Side-chain substitutions in a minibinder against a nucleotidyl transferase domain

The surface covered by the binder is mostly helical, with a short strand and a loop along one side, and it mixes nonpolar patches with charged and polar side chains. It belongs to a polymerase nucleotidyl transferase domain-containing protein from Gammaproteobacteria. The binder has 69 residues in three helices, with a long loop after the first. Every structure and outcome here is a prediction, and none rests on a binding measurement.

Target sequence: MAADYEPLLDAGIHPMSVPDMKEMLVDAFNDGKEHREYLYSRLHVFLENLAQLIGRPFRVWIDGSFLSNKPEPADVDLVVIAEARCLNALGEQEKEALRQIFGTERQTVKQRFSCDVYLMLEGDADQERYWRNLFGHDRDGRPKGIVEVGL

Starting binder sequence: DEDVENFRKLLNEFQGDGPFGKDAPPKEPTPESLREFDILFAAIRIAASGPMTFREALRELRALAEAAS

Folding the sequences together gives this model.
């Protein structure tokens, strides 16, 4: 069994600014800093492109070993949280792009951006409970913290 | 309400087996799917700069890719 790494954050959802998130996940590390800079840069590019596709605002929950003291996490796990009204207003080509990014081409997203991405609707209580429970616990079921950023 | 339900239907469609699909593995990338994905993201960037729309940028990039193949 792989050893667990210590979480960076106490249990719960931790809203923070993008610069504060970068400081915690990248700038504060000595060991593995270059790898973490790479992951962060790919995350940033993905989120910037997503914002251009679907517009602002939206929120993102971030989790996974990236939020632990593991020096070289493999990828970044994230859930994009967007309003249904905003997504429904998109053109058909933009909606098709969403089907590719969050569906048929998720493995391509992971290869290009090192991001394991999911989408949920703002206000969907069932999906919010699901992702909060999944992201908010380690593999042993112990509570851990996750990051929320607004974009 | 009606907007929420319409998008919920699209979300189920977007994610194939859905975010909770445990039985079907995600599709593995191919050279063709990677090329189409790169075109998709290039079109996003072009449309952000204007005046070309996302639809127009996709069409133009796909046409250029066909001519080059």
């Amino acid at each position: 069994m792989a050893a667990d790494y210590e979480p960076l954050l106490d249990a719960g959802i931790h809203p923070m600014s993008v610069p504060d998130m970068k400081e915690m996940l990248v700038d504060a590390f000595n060991d593995g800093k270059e790898h973490r800079e790479y992951l962060y840069s790919r995350l940033h590019v993905f989120l910037e492109n997503l914002a251009q596709l679907i517009g602002r605002p939206f929120r993102v929950w971030i989790d996974g070993s990236f939020l632990s003291n593991k020096p070289e996490p493999a990828d970044v796990d994230l859930v994009v949280i967007a309003e249904a009204r905003c997504l429904n207003a998109l053109g058909e080509q933009e909606k098709e792009a969403l089907r590719q990014i969050f569906g048929t081409e998720r493995q391509t997203v992971k290869q290009r951006f090192s991001c394991d991405v999911y989408l949920m609707l703002e206000g969907d209580a069932d999906q919010e409970r699901y992702w909060r429970n999944l992201f908010g616990h380690d593999r042993d079921g112990r509570p851990k913290g996750i990051v929320e950023v607004g974009l | 309400d009606e907007d929420v339900e319409n998008f919920r239907k699209l979300l189920n469609e977007f994610q194939g087996d859905g975010p909770f699909g445990k039985d079907a593995p995600p599709k593995e990338p191919t050279p063709e799917s990677l090329r189409e994905f790169d075109i998709l993201f290039a079109a996003i960037r072009i449309a952000a700069s204007g005046p070309m729309t996302f639809r127009e940028a996709l069409r133009e990039l796909r046409a250029l890719a066909e001519a080059a193949s």

Each trial alters the current lead, initially the starting design, and is judged against it. Substitutions always refer to the binder, and the lead changes only where stated.

Trial 1. P26T with F54N is predicted to be damaging, and the model cannot place the variant reliably. In the lead, loop residue Pro26 rests on target Gln107, while Phe54 in helix 3 covers target Leu53, Gln93, Glu94 and Ala97. A small amide is probably a poor replacement for that broad ring, but the loop change may also contribute.

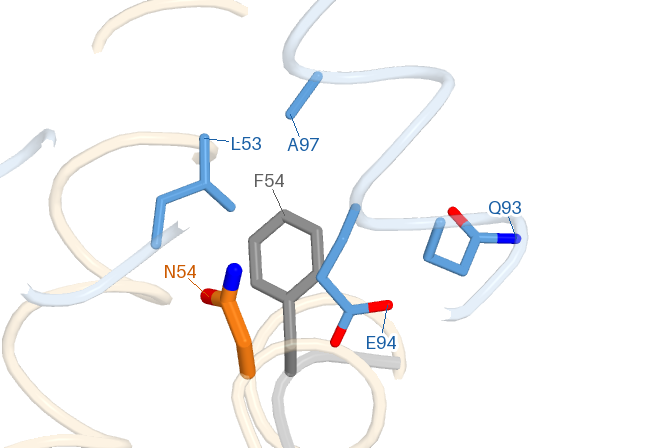
F54N beside target Leu53, Gln93, Glu94 and Ala97, with the old side chain gray, the new one orange and target residues blue. Dashes in these pictures mark polar contacts in a single prediction; the discussion ignores those that don't recur across predictions.

Trial 2. L40A scores far below the current lead, with no dependable bound structure. Leu40 in helix 2 lies against target Ala97 and Gln100. Alanine suits a helix well, so the likely fault is that its methyl group cannot fill the space leucine occupies.

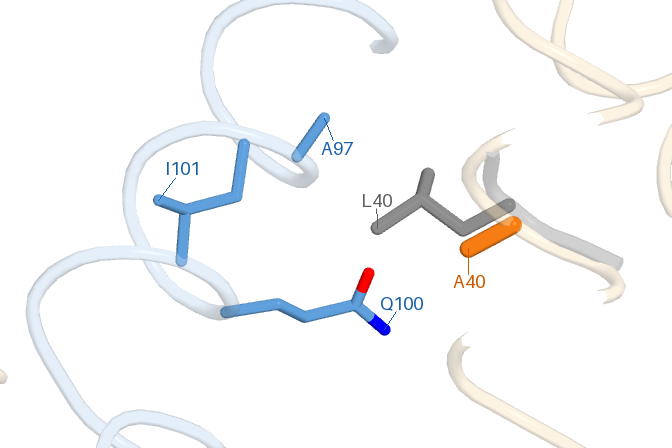
L40A near target Ala97, Gln100 and Ile101.

Trial 3. K27N is predicted to be tolerated. Lys27, in the long loop, forms a salt bridge with target Glu105, whereas asparagine only brushes target Gln107. The charge pair appears dispensable, as is common where water competes for both partners.

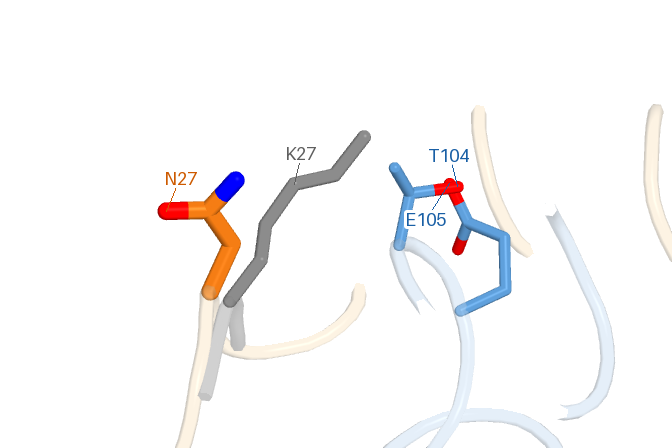
K27N near target Thr104 and Glu105.

Trial 4. For F14L with F41D, the predicted effect is strongly negative, and the binder's placement becomes uncertain. Phe14 in helix 1 contacts target Leu98 and Arg99; Phe41 in helix 2 sits among target Phe46, Asn49, Ile101 and Phe113. Burying aspartate's charge in that largely nonpolar pocket is a plausible cause, though the pair is not separated.

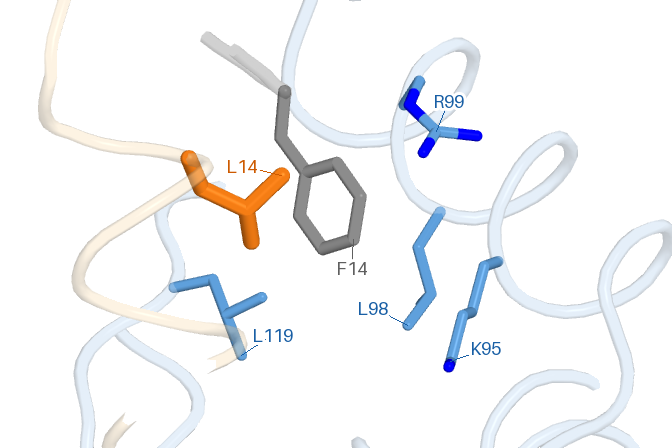
F14L, laid onto the earlier design's pose, with target Lys95, Leu98, Arg99 and Leu119.

Trial 5. D3T scores level with the current lead. Near the start of helix 1, both aspartate and threonine hydrogen-bond to target Asn88 through their backbone, which may explain why the side chain matters little. Elsewhere, binder Leu40 loses touch with target Gln100 at no evident cost.

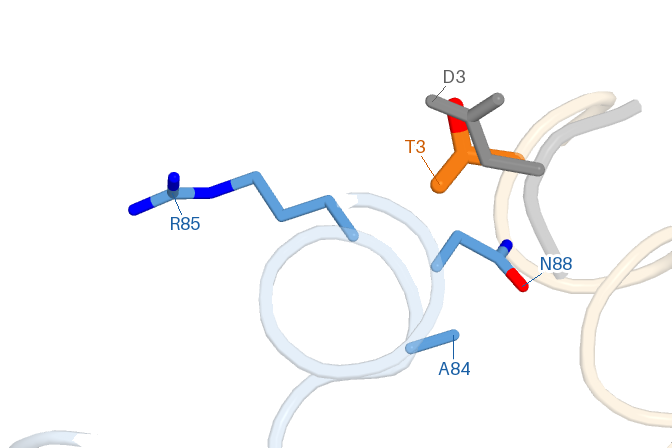
D3T beside target Ala84, Arg85 and Asn88.

Trial 6. Together, F14V and K27H are predicted to be neutral. Val14 meets target Gly103 in place of Leu98 and Arg99, while binder Leu10 settles against Arg99. His27 exchanges the salt bridge for hydrogen bonds to target Glu105 and the Thr104 backbone. Position 14 can evidently do without a ring here, although gains may be masking losses.

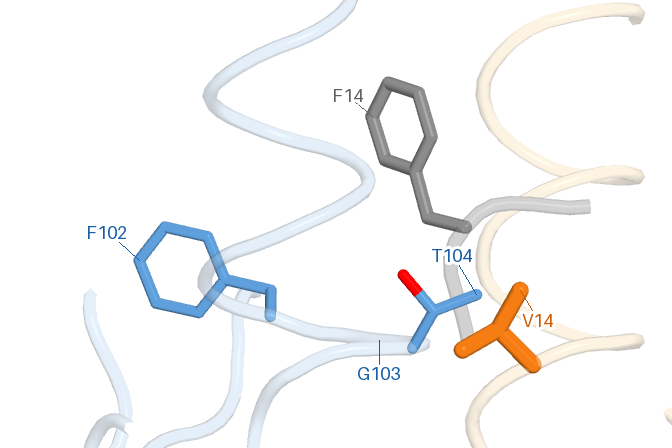
F14V, with the old binder laid onto the new pose, near target Phe102, Gly103 and Thr104.

Trial 7. L10Y is predicted to be tolerated. Leu10 in helix 1 only grazes target Lys95 and Arg99, whereas tyrosine lies against Lys95, and binder Pro19 gains contact with target Tyr118. A ring can rest along lysine's hydrocarbon stem, but here the added contact brings no clear benefit.

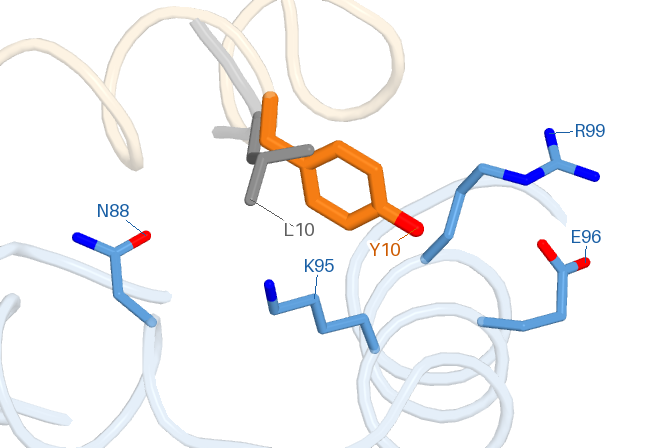
L10Y among target Asn88, Lys95, Glu96 and Arg99.

Trial 8. Combining Q15H and L40N is predicted to be severely damaging, leaving no trustworthy model of the complex. Gln15 in helix 1 normally hydrogen-bonds to the backbone of target Leu119, a bond histidine may be unable to reproduce. Asn40 puts a polar group where leucine meets target Ala97. Given trial 2, losing that leucine could be explanation enough.

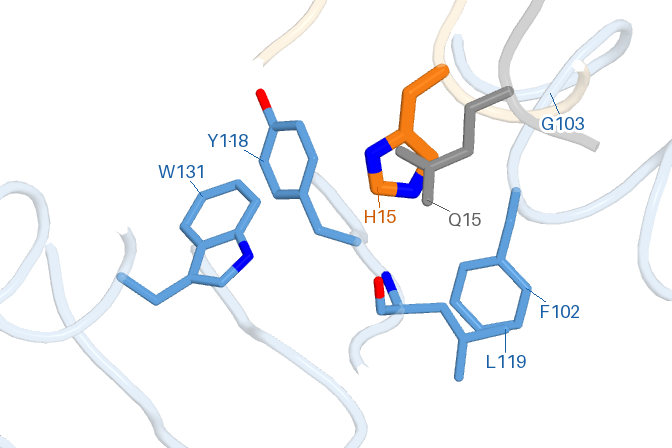
Q15H near target Phe102, Gly103, Tyr118, Leu119 and Trp131.

Trial 9. L11Q with K27N is predicted to be advantageous, and the variant becomes the current lead. Leu11 in helix 1 lies on target Leu119 and Leu121. Glutamine keeps the Leu121 contact and adds hydrogen bonds to target Gln127 and the Leu119 backbone, while binder Val4 reaches target Asp124. Asn27 again gives up the salt bridge. Because K27N alone is neutral, the gain probably comes from glutamine satisfying polar groups along the target's strand, perhaps in concert with Asn27.

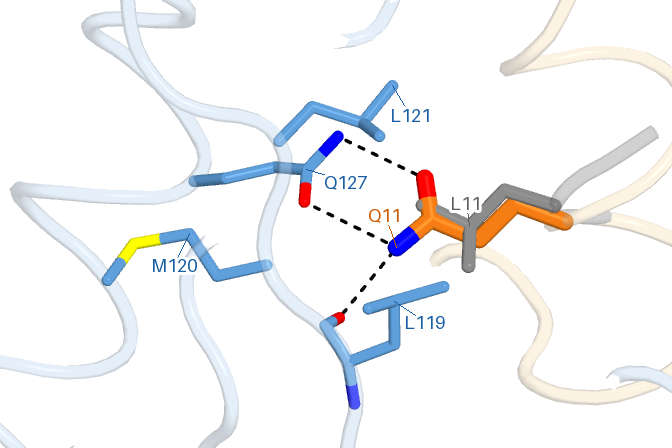
L11Q beside target Leu119, Met120, Leu121 and Gln127.

Trial 10. F7M with F20N scores below the current lead. Phe7 in helix 1 spans target Leu87, Asn88, Leu98, Leu119 and Leu121; methionine picks up Ala84 but lets go of Leu98 and Leu119. In the loop, position 20 trades packing on target Trp131 for a hydrogen bond to target Arg106. Either loss of nonpolar contact could be responsible.

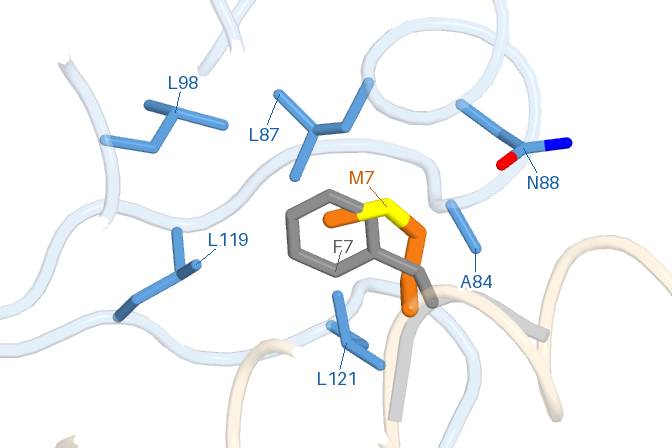
F7M among target Ala84, Leu87, Asn88, Leu98, Leu119 and Leu121.

Trial 11. The predicted effect of S33A with F41Y is negative. Position 33 in helix 2 makes little contact before or after. Tyr41 keeps target Phe113 but loses Asn49 and Ile101, and binder Ile44 parts from target Leu53. The added hydroxyl may fit the pocket poorly, although S33A cannot be excluded.

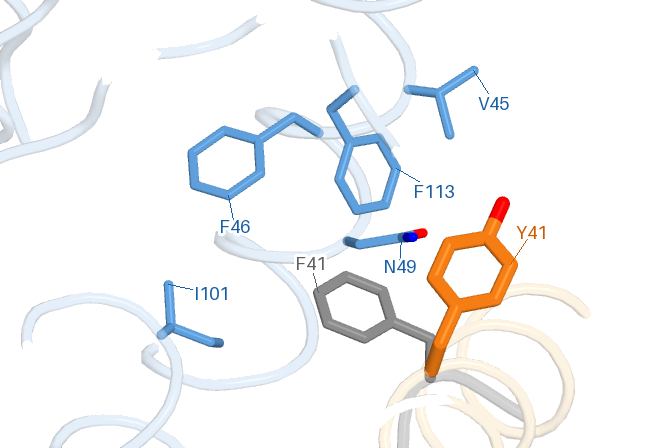
F41Y near target Val45, Phe46, Asn49, Ile101 and Phe113.

Trial 12. L10F scores above the current lead and replaces it. Leucine now touches target Lys95, but phenylalanine covers both Lys95 and Arg99, whose long stems suit a flat ring. Binder Asn27 also gains hydrogen bonds to target Glu105 and the Thr104 backbone, while binder Phe37 leaves Glu105. The wider coverage may explain the contrast with tyrosine, though trial 7 uses an earlier lead.

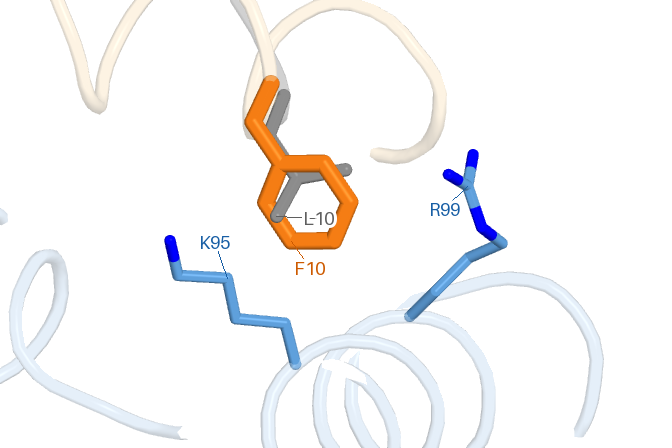
L10F beside target Lys95 and Arg99.

Trial 13. P26H with F41A is predicted to be damaging. His26 retains target Gln107 but loses proline's contact with Arg106. Ala41 scarcely reaches target Asn49 and leaves Phe46, Ile101 and Phe113, although binder Phe37 now touches Ile101. An underfilled pocket is a reasonable explanation, but neither substitution is tested alone.

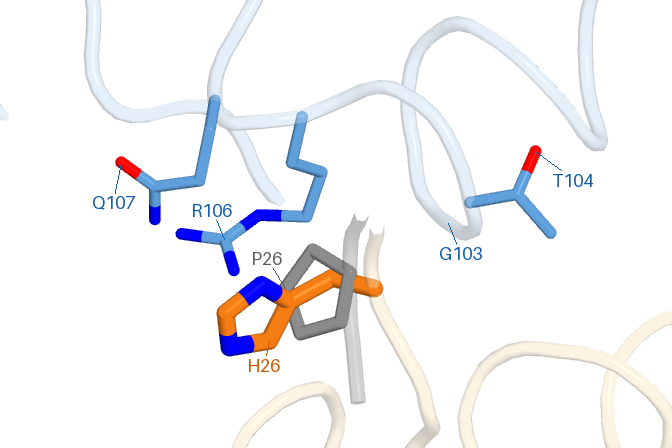
P26H near target Gly103, Thr104, Arg106 and Gln107.

Trial 14. With L34F and F37E, the design scores far below the current lead and has no reliable docked arrangement. In helix 2, Leu34 contacts target Gln111 and Arg112, and Phe37 covers target Thr108, Val109, Arg112 and Phe113. Glutamate might pair with the arginine, but would be a poor match for the nonpolar neighbors. The bulkier Phe34 may add to the problem.

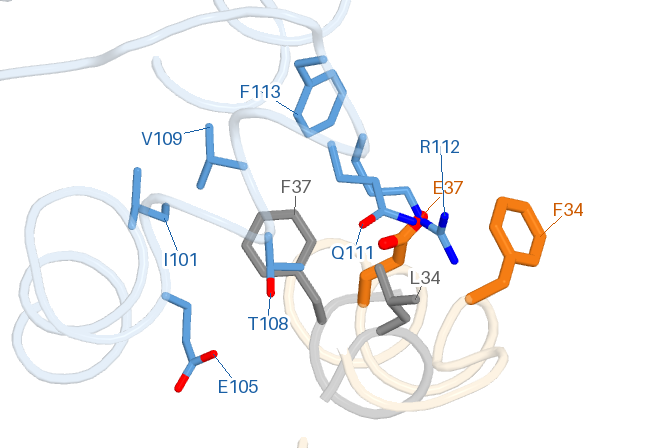
F37E and L34F, laid onto the earlier design's pose, with target Thr108, Val109, Gln111, Arg112 and Phe113.

Trial 15. For G18P, the predicted effect is negative. Gly18 has no persistent target contact, and proline adds one with target Tyr130. Farther along the loop, however, binder Asn27 loses its hydrogen bonds to target Thr104 and Glu105. Proline's restricted backbone may reshape the loop at a cost greater than the local gain.

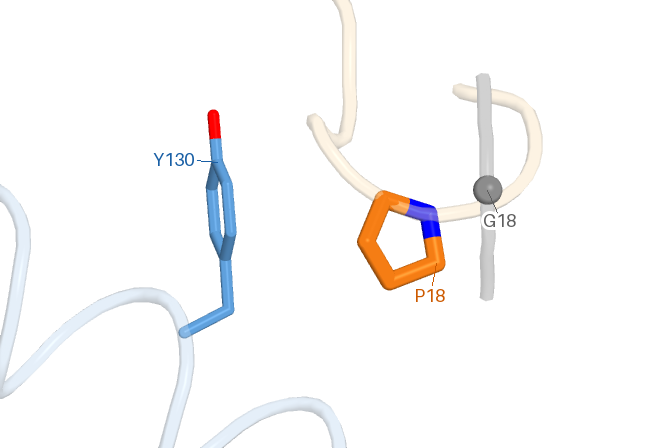
G18P beside target Tyr130.

Trial 16. P26V with F41M is predicted to be advantageous, and both substitutions pass into the new lead. Val26 keeps target Gln107 but not Arg106; Met41 keeps target Asn49, Ile101 and Phe113 but not Phe46. These contacts do not explain the gain. Flexible methionine may fit the pocket more comfortably, or valine may relax the loop, and neither can be credited separately.

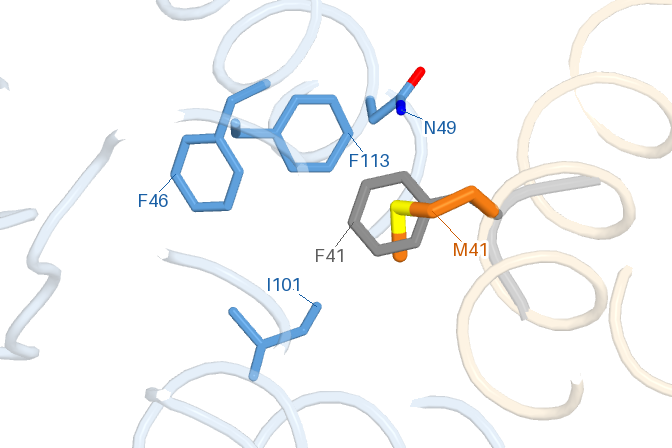
F41M among target Phe46, Asn49, Ile101 and Phe113.

Trial 17. I44Y scores far below the current lead. Ile44 in helix 2 fits against target Asn49, Gln52 and Leu53. Tyrosine keeps Leu53 but reaches toward Glu94 and Ala97, hydrogen-bonding to the target's Gln93 backbone. Binder Phe54 loses target Ala97, and binder Phe37 loses target Arg112. The large ring seems to intrude on a neighbor's site and disturb the wider interface.

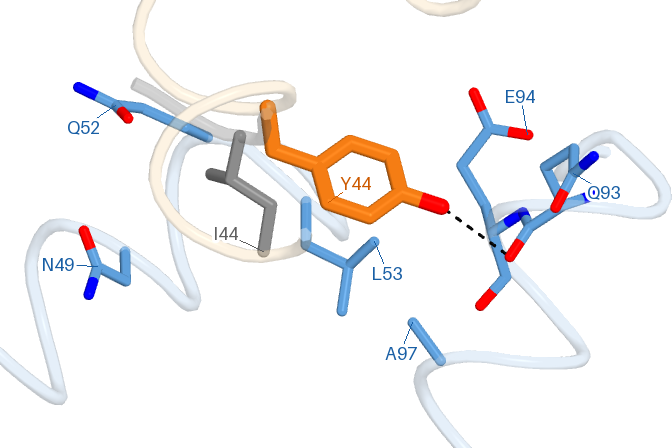
I44Y near target Asn49, Gln52, Leu53, Gln93, Glu94 and Ala97.

Trial 18. F7M with F20I is predicted to be damaging. Met7 again loses target Leu98 and Leu119, although binder Phe10 now reaches Leu98. Ile20 moves from target Gln127 to Tyr118, Tyr130 and Trp131, and its backbone hydrogen-bonds to Tyr130. Since trial 10 also declines with a different residue at position 20, suspicion falls on F7M, though both variants also remove Phe20.

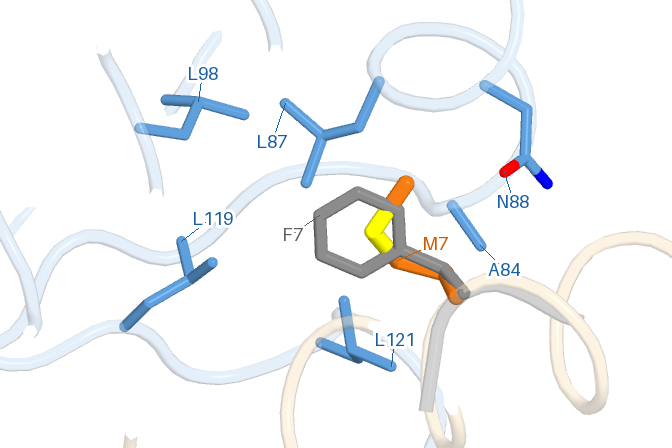
F7M with target Ala84, Leu87, Asn88, Leu98, Leu119 and Leu121.

The best design overall is the lead from trial 16, carrying L10F, L11Q, P26V, K27N and F41M. It scores far above the starting design, and its interface is predicted with confidence.

Final binder sequence: DEDVENFRKFQNEFQGDGPFGKDAPVNEPTPESLREFDILMAAIRIAASGPMTFREALRELRALAEAAS

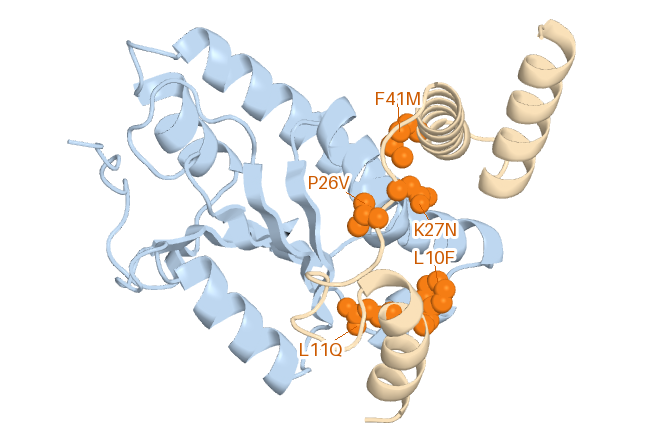
The final complex, with the target pale blue, the binder pale orange and side chains that differ from the start as orange spheres.

The predictions favor a binder whose second helix presents well-fitted nonpolar side chains: phenylalanine at 37 over target Val109 and Phe113, leucine at 40 against target Ala97, methionine at 41 by target Ile101 and Phe113, and isoleucine at 44 against target Leu53. Phe54 extends this surface from helix 3. The evidence is most direct at 40 and 44, since the other positions change only in pairs.

On helix 1, the predictions favor phenylalanine at 7 over the target's leucine cluster, phenylalanine at 10 across target Lys95 and Arg99, and glutamines at 11 and 15 to hydrogen-bond with the target's Leu119 backbone. Binder positions 3, 14 and 27 appear more permissive.

The changes to avoid are charged or polar groups in the nonpolar sites, alanine at 40 or 41, a bulky ring at 44 and proline at 18. On this target, a new contact seems worthwhile only when it leaves the rest of the interface well seated.